# A minibinder against the gamma subunit of 2-oxoglutarate synthase

The surface covered by the binder centred on a strand of the target, flanked by a helix and several loops. The target was the gamma subunit of 2-oxoglutarate synthase from Desulfosporosinus, or possibly one domain of it, and the binder had 64 residues in three helices.

Target sequence: MSSVMTKYKFAGFGGQGVLFIGKVMAQAGMLAKQHVTWFPAYGPEMRGGTANCSVIISTKRIGSPTVGKPDIAIVMNEASYHKFVGSVVPGGTLYVNASMVPELPGRQDIRIVRVSVNEIAHEMGEEKVANIVMLGVMQAITPLIADDILEQALMELAGKKPELAALNARALNAGKEYAKNL

Starting binder: DEIEENFKFSLRLLTQKGILTLEDGDKAARQNYKDSGYTDPEFNEKEIQYFLKLFKEYLKARGQ

Folding the sequences together gives this model.
Amino acid sequence: MSSVMTKYKFAGFGGQGVLFIGKVMAQAGMLAKQHVTWFPAYGPEMRGGTANCSVIISTKRIGSPTVGKPDIAIVMNEASYHKFVGSVVPGGTLYVNASMVPELPGRQDIRIVRVSVNEIAHEMGEEKVANIVMLGVMQAITPLIADDILEQALMELAGKKPELAALNARALNAGKEYAKNL
Amino acid sequence: DEIEENFKFSLRLLTQKGILTLEDGDKAARQNYKDSGYTDPEFNEKEIQYFLKLFKEYLKARGQ
Repeated sequence: MSSVMTKYKFAGFGGQGVLFIGKVMAQAGMLAKQHVTWFPAYGPEMRGGTANCSVIISTKRIGSPTVGKPDIAIVMNEASYHKFVGSVVPGGTLYVNASMVPELPGRQDIRIVRVSVNEIAHEMGEEKVANIVMLGVMQAITPLIADDILEQALMELAGKKPELAALNARALNAGKEYAKNL
Repeated sequence: DEIEENFKFSLRLLTQKGILTLEDGDKAARQNYKDSGYTDPEFNEKEIQYFLKLFKEYLKARGQ
């Protein structure tokens, strides 16, 4: 495998589970025997305010856990879109929760993927898994870690709650299937 | 506390990359808040010091 470092930023309101999907990616990277960092930041109103996390997955040792210019970002709300649209590297990809972020000026030098993930999660019967639907979209369009490893990571982070693990797996698959039709 | 558990998860991964001193952790935490676009210096310092408190506890547990 060539030496590849991939930098992620996952951002939104605290209740949108952006830290959790970052942990899923970090766990997947560890299961794939990669070097991994996961580094959260909390805004004012910590539990109800904005939060983000930075994930680095690399075949080489990581010199710093900070991510100023992500290769790939997920923004789940309008505040996070404004904070991070400018920081994605040229040629990178930004995933935008269109349920919470209106059409806004973007960038010509990055791929912007808008998905109404809250509506997709609602149709599944659980709006709280919109974050995992978006993770599935990201996995389909900009894959890094093999599908079965990502699925294992997602299952492990559900703990000993088989109904939650099953719901999370369905949400991930819904996002992957949606992305096939883009 | 979820925030505490999240910082502990982060610290476990950060030590794999060789950030083992408080100085390295301080620099990384400050850069992380700068990169996040959080501009309230009093709030940021409170969060940074909480992370560093947990970092000290983590290092003590490992170095004991």

The target's strand presented Trp38, Phe39 and Tyr42, with loops around Gly43, Thr50 and Ile62 nearby. All structures and outcomes here were computed, and none was tested experimentally. Each mutant carried edits to the binder, made on the best design so far and compared with it.

## The two ends of the central strand

The first mutant combined I3V and Y38T. Binder Ile3 had packed on target Tyr42 and Met46, while binder Tyr38, in a loop, lay against target Ala41, Tyr42, Gly43 and Lys83 and hydrogen-bonded to Thr50. It ranked worse. Val3 no longer reached target Met46, and Thr38 only grazed the target, so lost packing at either position may have been responsible.

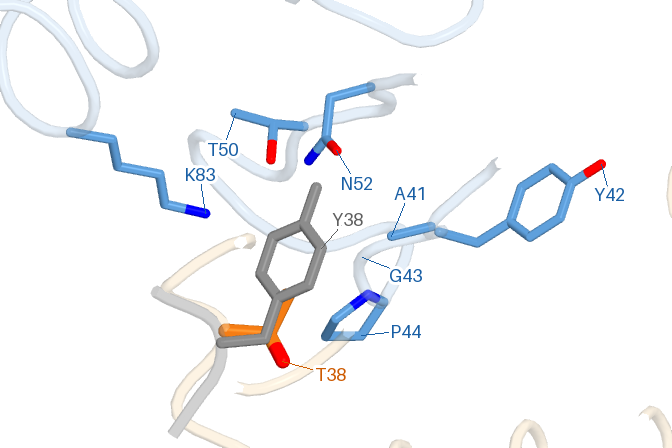
Y38T near target Tyr42, Gly43, Thr50 and Lys83, with the old side chain gray, the new one orange and target residues blue. Throughout, dashed lines are the polar contacts of just the one model drawn; the discussion ignores those that don't recur across predictions.

Next came K17Y with E47M. Binder Lys17 had packed on target Ile62 and hydrogen-bonded to its backbone, and binder Glu47 had brushed target Tyr42. Predicted affinity was higher, and this became the best design so far. Tyr17 rested on target His35 and Val36, with a backbone hydrogen bond to Ile62, and Met47 packed on target Tyr42. Both edits replaced a charge with a less polar surface, and either could have helped.

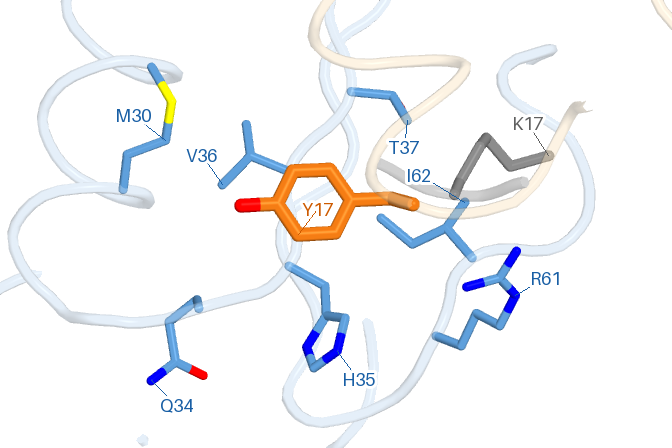
K17Y beside target His35, Val36 and Ile62.

N6E, Y17D and A28W were tried together. Binder Asn6 had hydrogen-bonded to target Lys23 and Tyr42, binder Tyr17 had covered target His35 and Val36, and binder Ala28 had touched target Phe39 and Pro65. The ranking hardly moved. Glu6 formed a salt bridge with target Lys23, Asp17 bonded to the target's backbone at Ile62 and Gly63, and Trp28 spread from target Phe39 across that loop. Losses elsewhere, including a hydrogen bond to target Asn52, may have offset these gains.

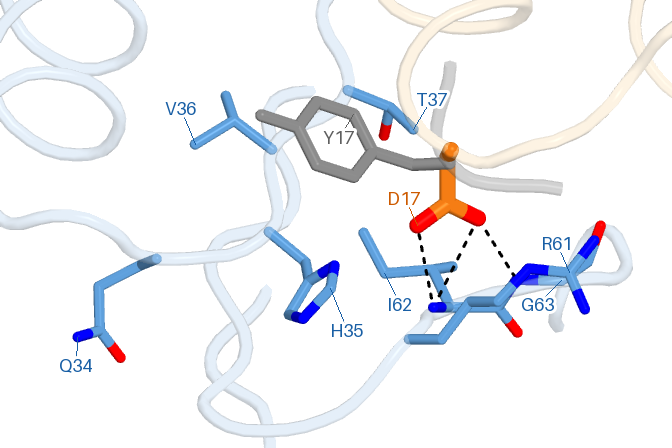
Y17D near target Arg61, Ile62 and Gly63.

## The binder's second helix and the loop after it

Another mutant paired D35F with Y38F. Binder Asp35 had rested on target Gly68, and binder Tyr38 had packed around target Gly43 and hydrogen-bonded to Thr50 and Ala51. It ranked far worse. The complex could not be placed reliably, leaving no contacts to explain the result or to separate the edits.

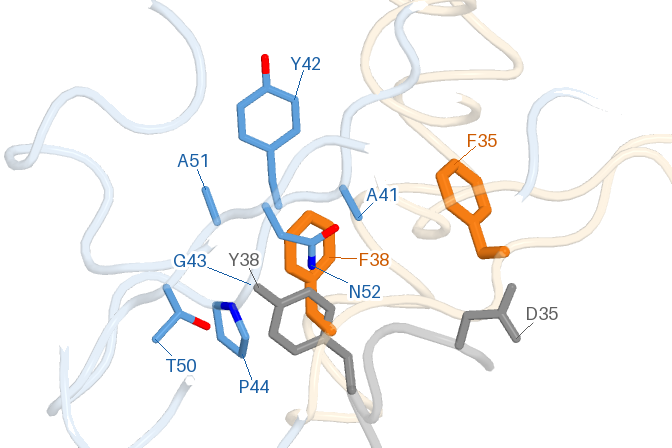
Y38F and D35F laid onto the earlier design's pose, near target Tyr42, Gly43, Thr50 and Asn52.

N32H and Y38D changed binder Asn32, which had packed on target Phe39 and bonded to the backbone of Pro40, and again removed the ring beside target Gly43. Predicted affinity was lower. His32 bonded to the target's backbone from Phe39 to Ala41, while Asp38 made only a salt bridge with target Lys83. Lost ring packing or crowding by histidine could have contributed.

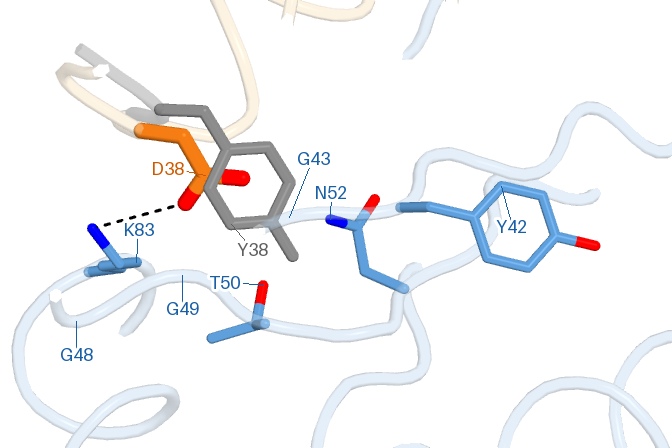
Y38D near target Gly43, Thr50 and Lys83.

Y38D was then combined with Y17Q, replacing the binder tyrosines that lay on target Gly43 and His35, respectively. This mutant ranked about the same. Asp38 again paired with target Lys83, and Gln17 hydrogen-bonded to target His35 and the backbone of Ile62. Aspartate at 38 was thus tolerable in this setting, suggesting that N32H had contributed to the previous drop, unless Gln17 compensated here.

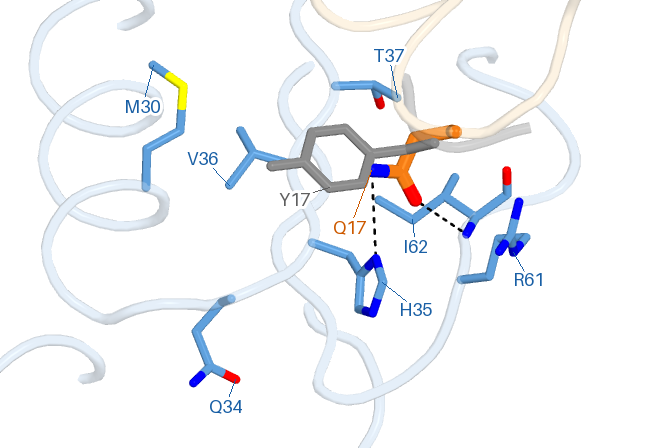
Y17Q beside target His35, Val36 and Ile62.

## Side chains around the target's aromatic residues

A29M and M47V altered binder Ala29, which had scarcely reached target Phe39, and binder Met47, which had packed on target Tyr42. Predicted affinity was essentially unchanged. Met29 gained packing on target Phe39, while the shorter Val47 had no lasting contact. The effects may have cancelled, or both may have been small.

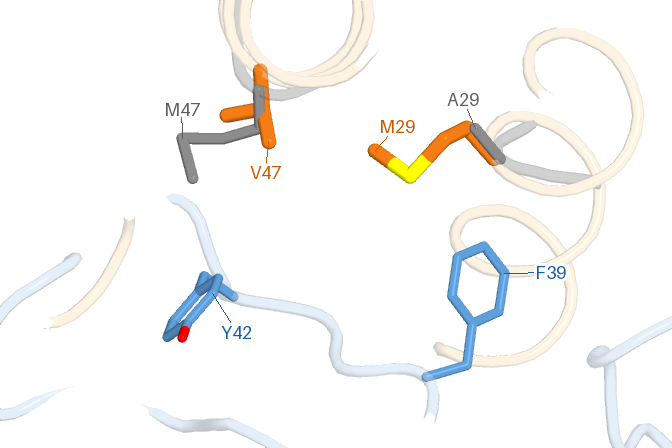
M47V and A29M with target Phe39 and Tyr42.

The next pair was Y17L and N32D. Binder Tyr17 had covered target His35 and Val36, and binder Asn32 had bonded to the backbone of target Pro40. The mutant ranked worse. Leu17 packed on target Thr37 and Ile62, and Asp32 stayed on target Phe39 but lost the hydrogen bond. Aspartate normally cannot donate to a backbone carbonyl as asparagine does, a plausible cause, although Y17L could also have mattered.

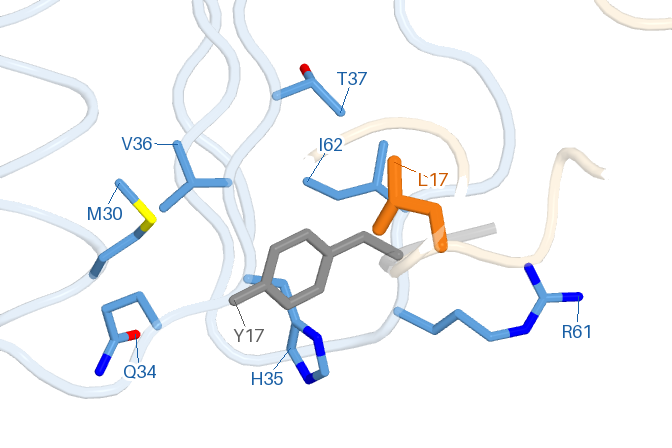
Y17L near target Thr37 and Ile62.

F7Y and Y17F added a hydroxyl to binder Phe7, which lay on target Pro40 and Tyr42, and removed one from binder Tyr17, beside target His35 and Val36. There was no appreciable change in rank. Both rings kept their packing partners, so neither hydroxyl appeared important.

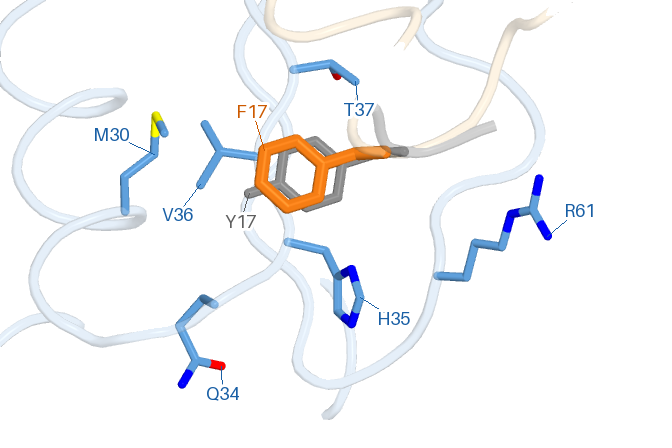
Y17F beside target His35 and Val36.

N6Y, L13S and A28K came together. Binder Asn6 had bonded to target Lys23 and Tyr42, binder Leu13 had packed on target Met30 and Thr37, and binder Ala28 had touched target Phe39 and Pro65. Predicted affinity was far lower. Tyr6 packed on target Leu19, Lys23 and Trp38 without the old hydrogen bonds. Ser13 bonded to the backbone of target Trp38 but left Met30, and Lys28 put a charge beside target Phe39. Any of these changes could have been costly.

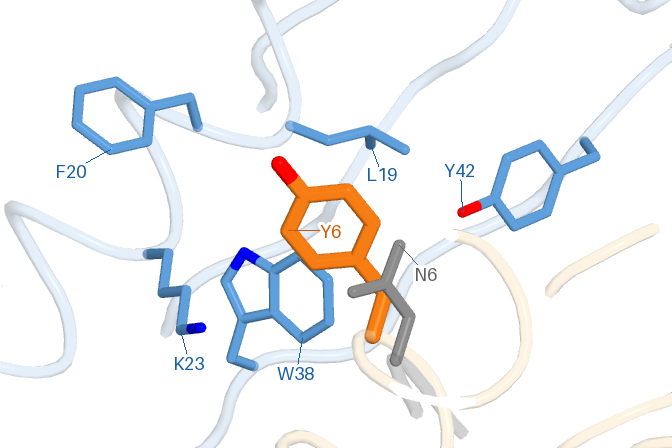
N6Y among target Leu19, Lys23, Trp38 and Tyr42.

S10F, D35Q and F43Y followed. Binder Ser10 had bonded to the backbone of target Trp38, binder Asp35 had touched target Gly68, and binder Phe43 had packed on target Tyr42, Gly43 and Pro44. This combination ranked far worse. Gln35 gained hydrogen bonds to target Thr66 and Val67, and Tyr43 gained one to target Gly43. Phe10 covered target Trp38 through Pro40, while binder Leu14 and Phe51 both lost target Phe39. The bulky ring at 10 may have pushed them away, although it was never tested alone.

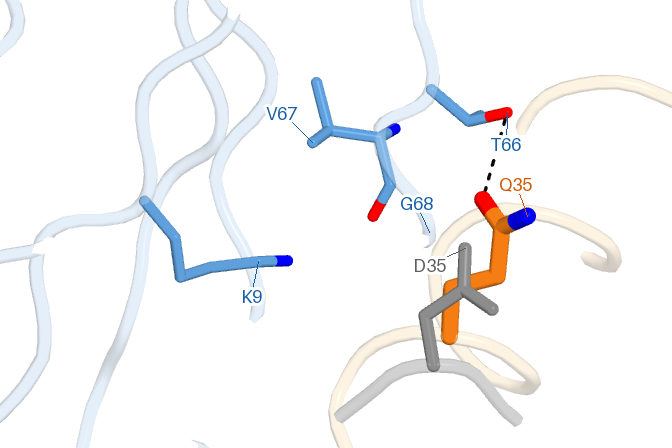
D35Q beside target Thr66, Val67 and Gly68.

## The target's loops at Ile62 and Thr50

Y17I, L20R and Y38F made up the next mutant. Binder Tyr17 had rested on target His35 and Val36, binder Leu20 had no persistent contact, and binder Tyr38 had bonded to target Thr50 and Ala51. It ranked better and became the best design so far. Ile17 packed on target Thr37, Ile62 and Pro65, while Arg20 made no regular contact. Phe38 covered target Ala41 through Gly43, Thr50, Ala51 and Lys83 without those hydrogen bonds. Nonpolar fit may have improved, though no single edit could be credited. Since Y38F was accommodated here, D35F became the likelier cause of the earlier large drop.

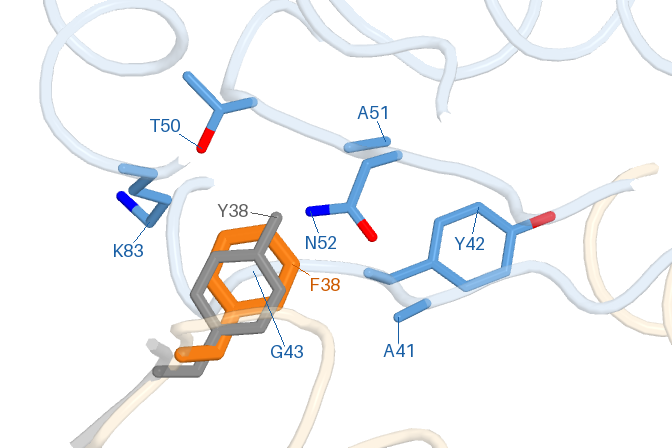
Y38F among target Ala41, Tyr42, Thr50, Ala51 and Lys83.

On this new background, E2R and F7Y changed binder Glu2, at the fringe of target Tyr42, and binder Phe7, on target Pro40 and Tyr42. Predicted affinity stayed level. Arg2 reached target Gln16, and Tyr7 kept the same partners, again suggesting that either ring served at 7.

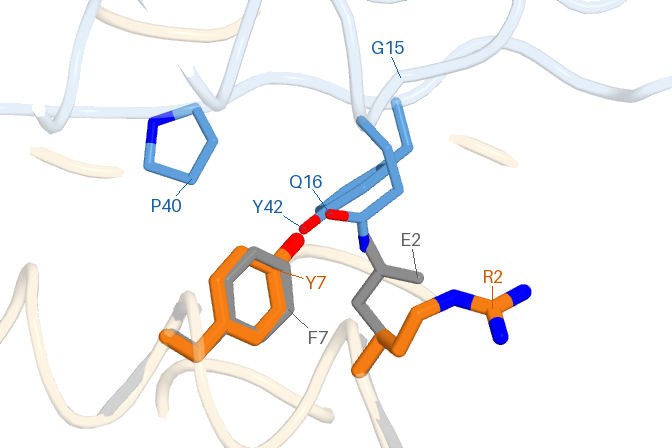
F7Y and E2R near target Gln16, Pro40 and Tyr42.

I17R and F38Y replaced binder Ile17, packed on target Thr37, Ile62 and Pro65, and binder Phe38, lying against target Thr50 and Lys83. The result ranked worse. Arg17 touched target His35 and Thr37 but left the Ile62 loop. Tyr38 recovered its hydrogen bonds but lost packing on target Ala51 and Lys83. The restored bonds apparently did not outweigh losses at one or both sites.

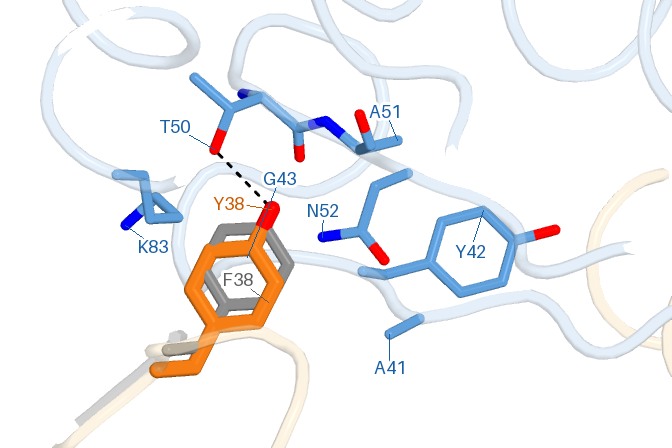
F38Y near target Thr50, Ala51 and Lys83.

## Packing along the central strand

A29L, Y33G and F43L were applied together. Binder Ala29 had grazed target Phe39, binder Tyr33 had packed on target Ala41 and bonded to the backbone of Tyr42, and binder Phe43 had covered target Gly43 and Pro44. Predicted affinity fell. Leu29 packed on target Phe39, but Gly33 lost contact and Leu43 kept only target Pro44. Removing two rings probably thinned this patch, and glycine may also have loosened the helix.

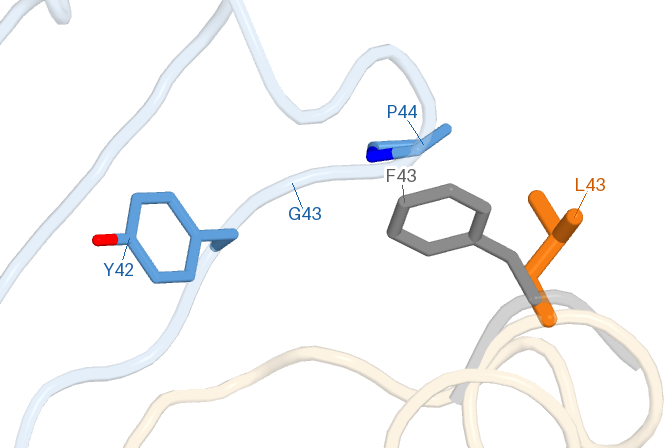
F43L beside target Gly43 and Pro44.

L14I and M47W changed binder Leu14, on target Phe39 and Pro65, and binder Met47, on target Tyr42. The two designs ranked about equally. Ile14 kept the same partners, and Trp47 added hydrogen bonds to the backbone of target Tyr42 and Gly43. Extra bulk and bonding at 47 seemed to offer little.

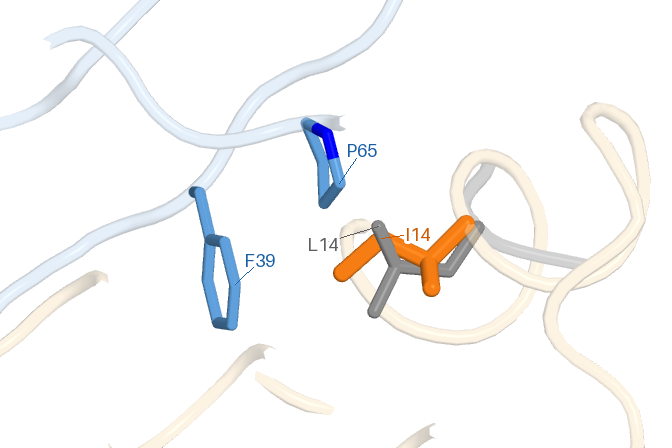
L14I against target Phe39 and Pro65.

S10A and I17Q replaced binder Ser10, bonded to the backbone of target Trp38, and binder Ile17, packed on target Thr37, Ile62 and Pro65. Predicted affinity was much the same. Ala10 packed on target Trp38 and Phe39, while Gln17 bonded to target His35 and the backbone of Ile62. Small size probably mattered more than the hydroxyl at 10, and polar contacts could apparently substitute for packing at 17.

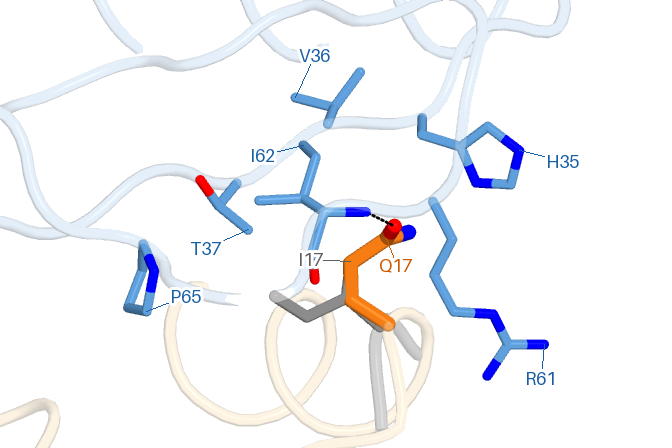
I17Q near target His35, Thr37, Ile62 and Pro65.

## The interface as a whole

The best design overall was the Y17I, L20R, Y38F mutant, which differed from the start by K17I, L20R, Y38F and E47M. It ranked far better than the starting binder, with a confidently predicted interface.

Final binder: DEIEENFKFSLRLLTQIGIRTLEDGDKAARQNYKDSGFTDPEFNEKMIQYFLKLFKEYLKARGQ

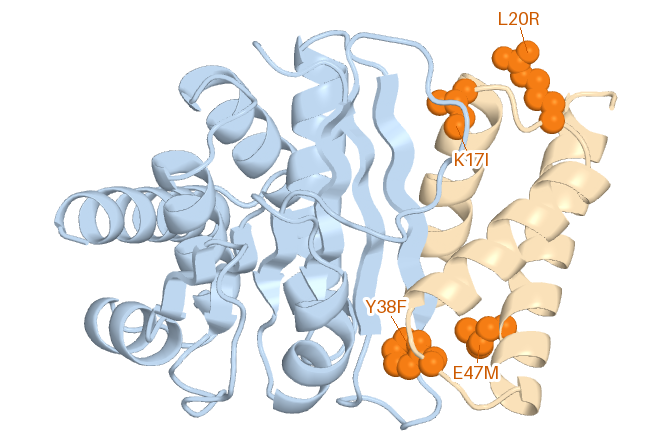
The final complex, with the target pale blue, the binder pale orange and side chains differing from the start as orange spheres.

The predictions favored nonpolar cover along the target's strand: binder Phe9 and Leu13 on target Met30 and Trp38, binder Leu14 and Phe51 on target Phe39, and a ring at binder position 7 on target Pro40 and Tyr42. Binder Tyr33, Phe38 and Phe43 covered the strand's end and the following loop. Binder Asn6 and Asn32 supplied hydrogen bonds to target Lys23 and the backbone of Pro40, respectively. Position 10 suited a small residue, position 17 accepted isoleucine or glutamine beside target Ile62, and position 47 tolerated varied uncharged side chains.

With the caution that edits always came in groups, the predictions argued against bulky rings at binder positions 10 and 35, replacing Asn32, shrinking Leu13, threonine at 38, and removing the rings at 33 and 43 together. They favored preserving close packing over adding hydrogen bonds or salt bridges at its expense.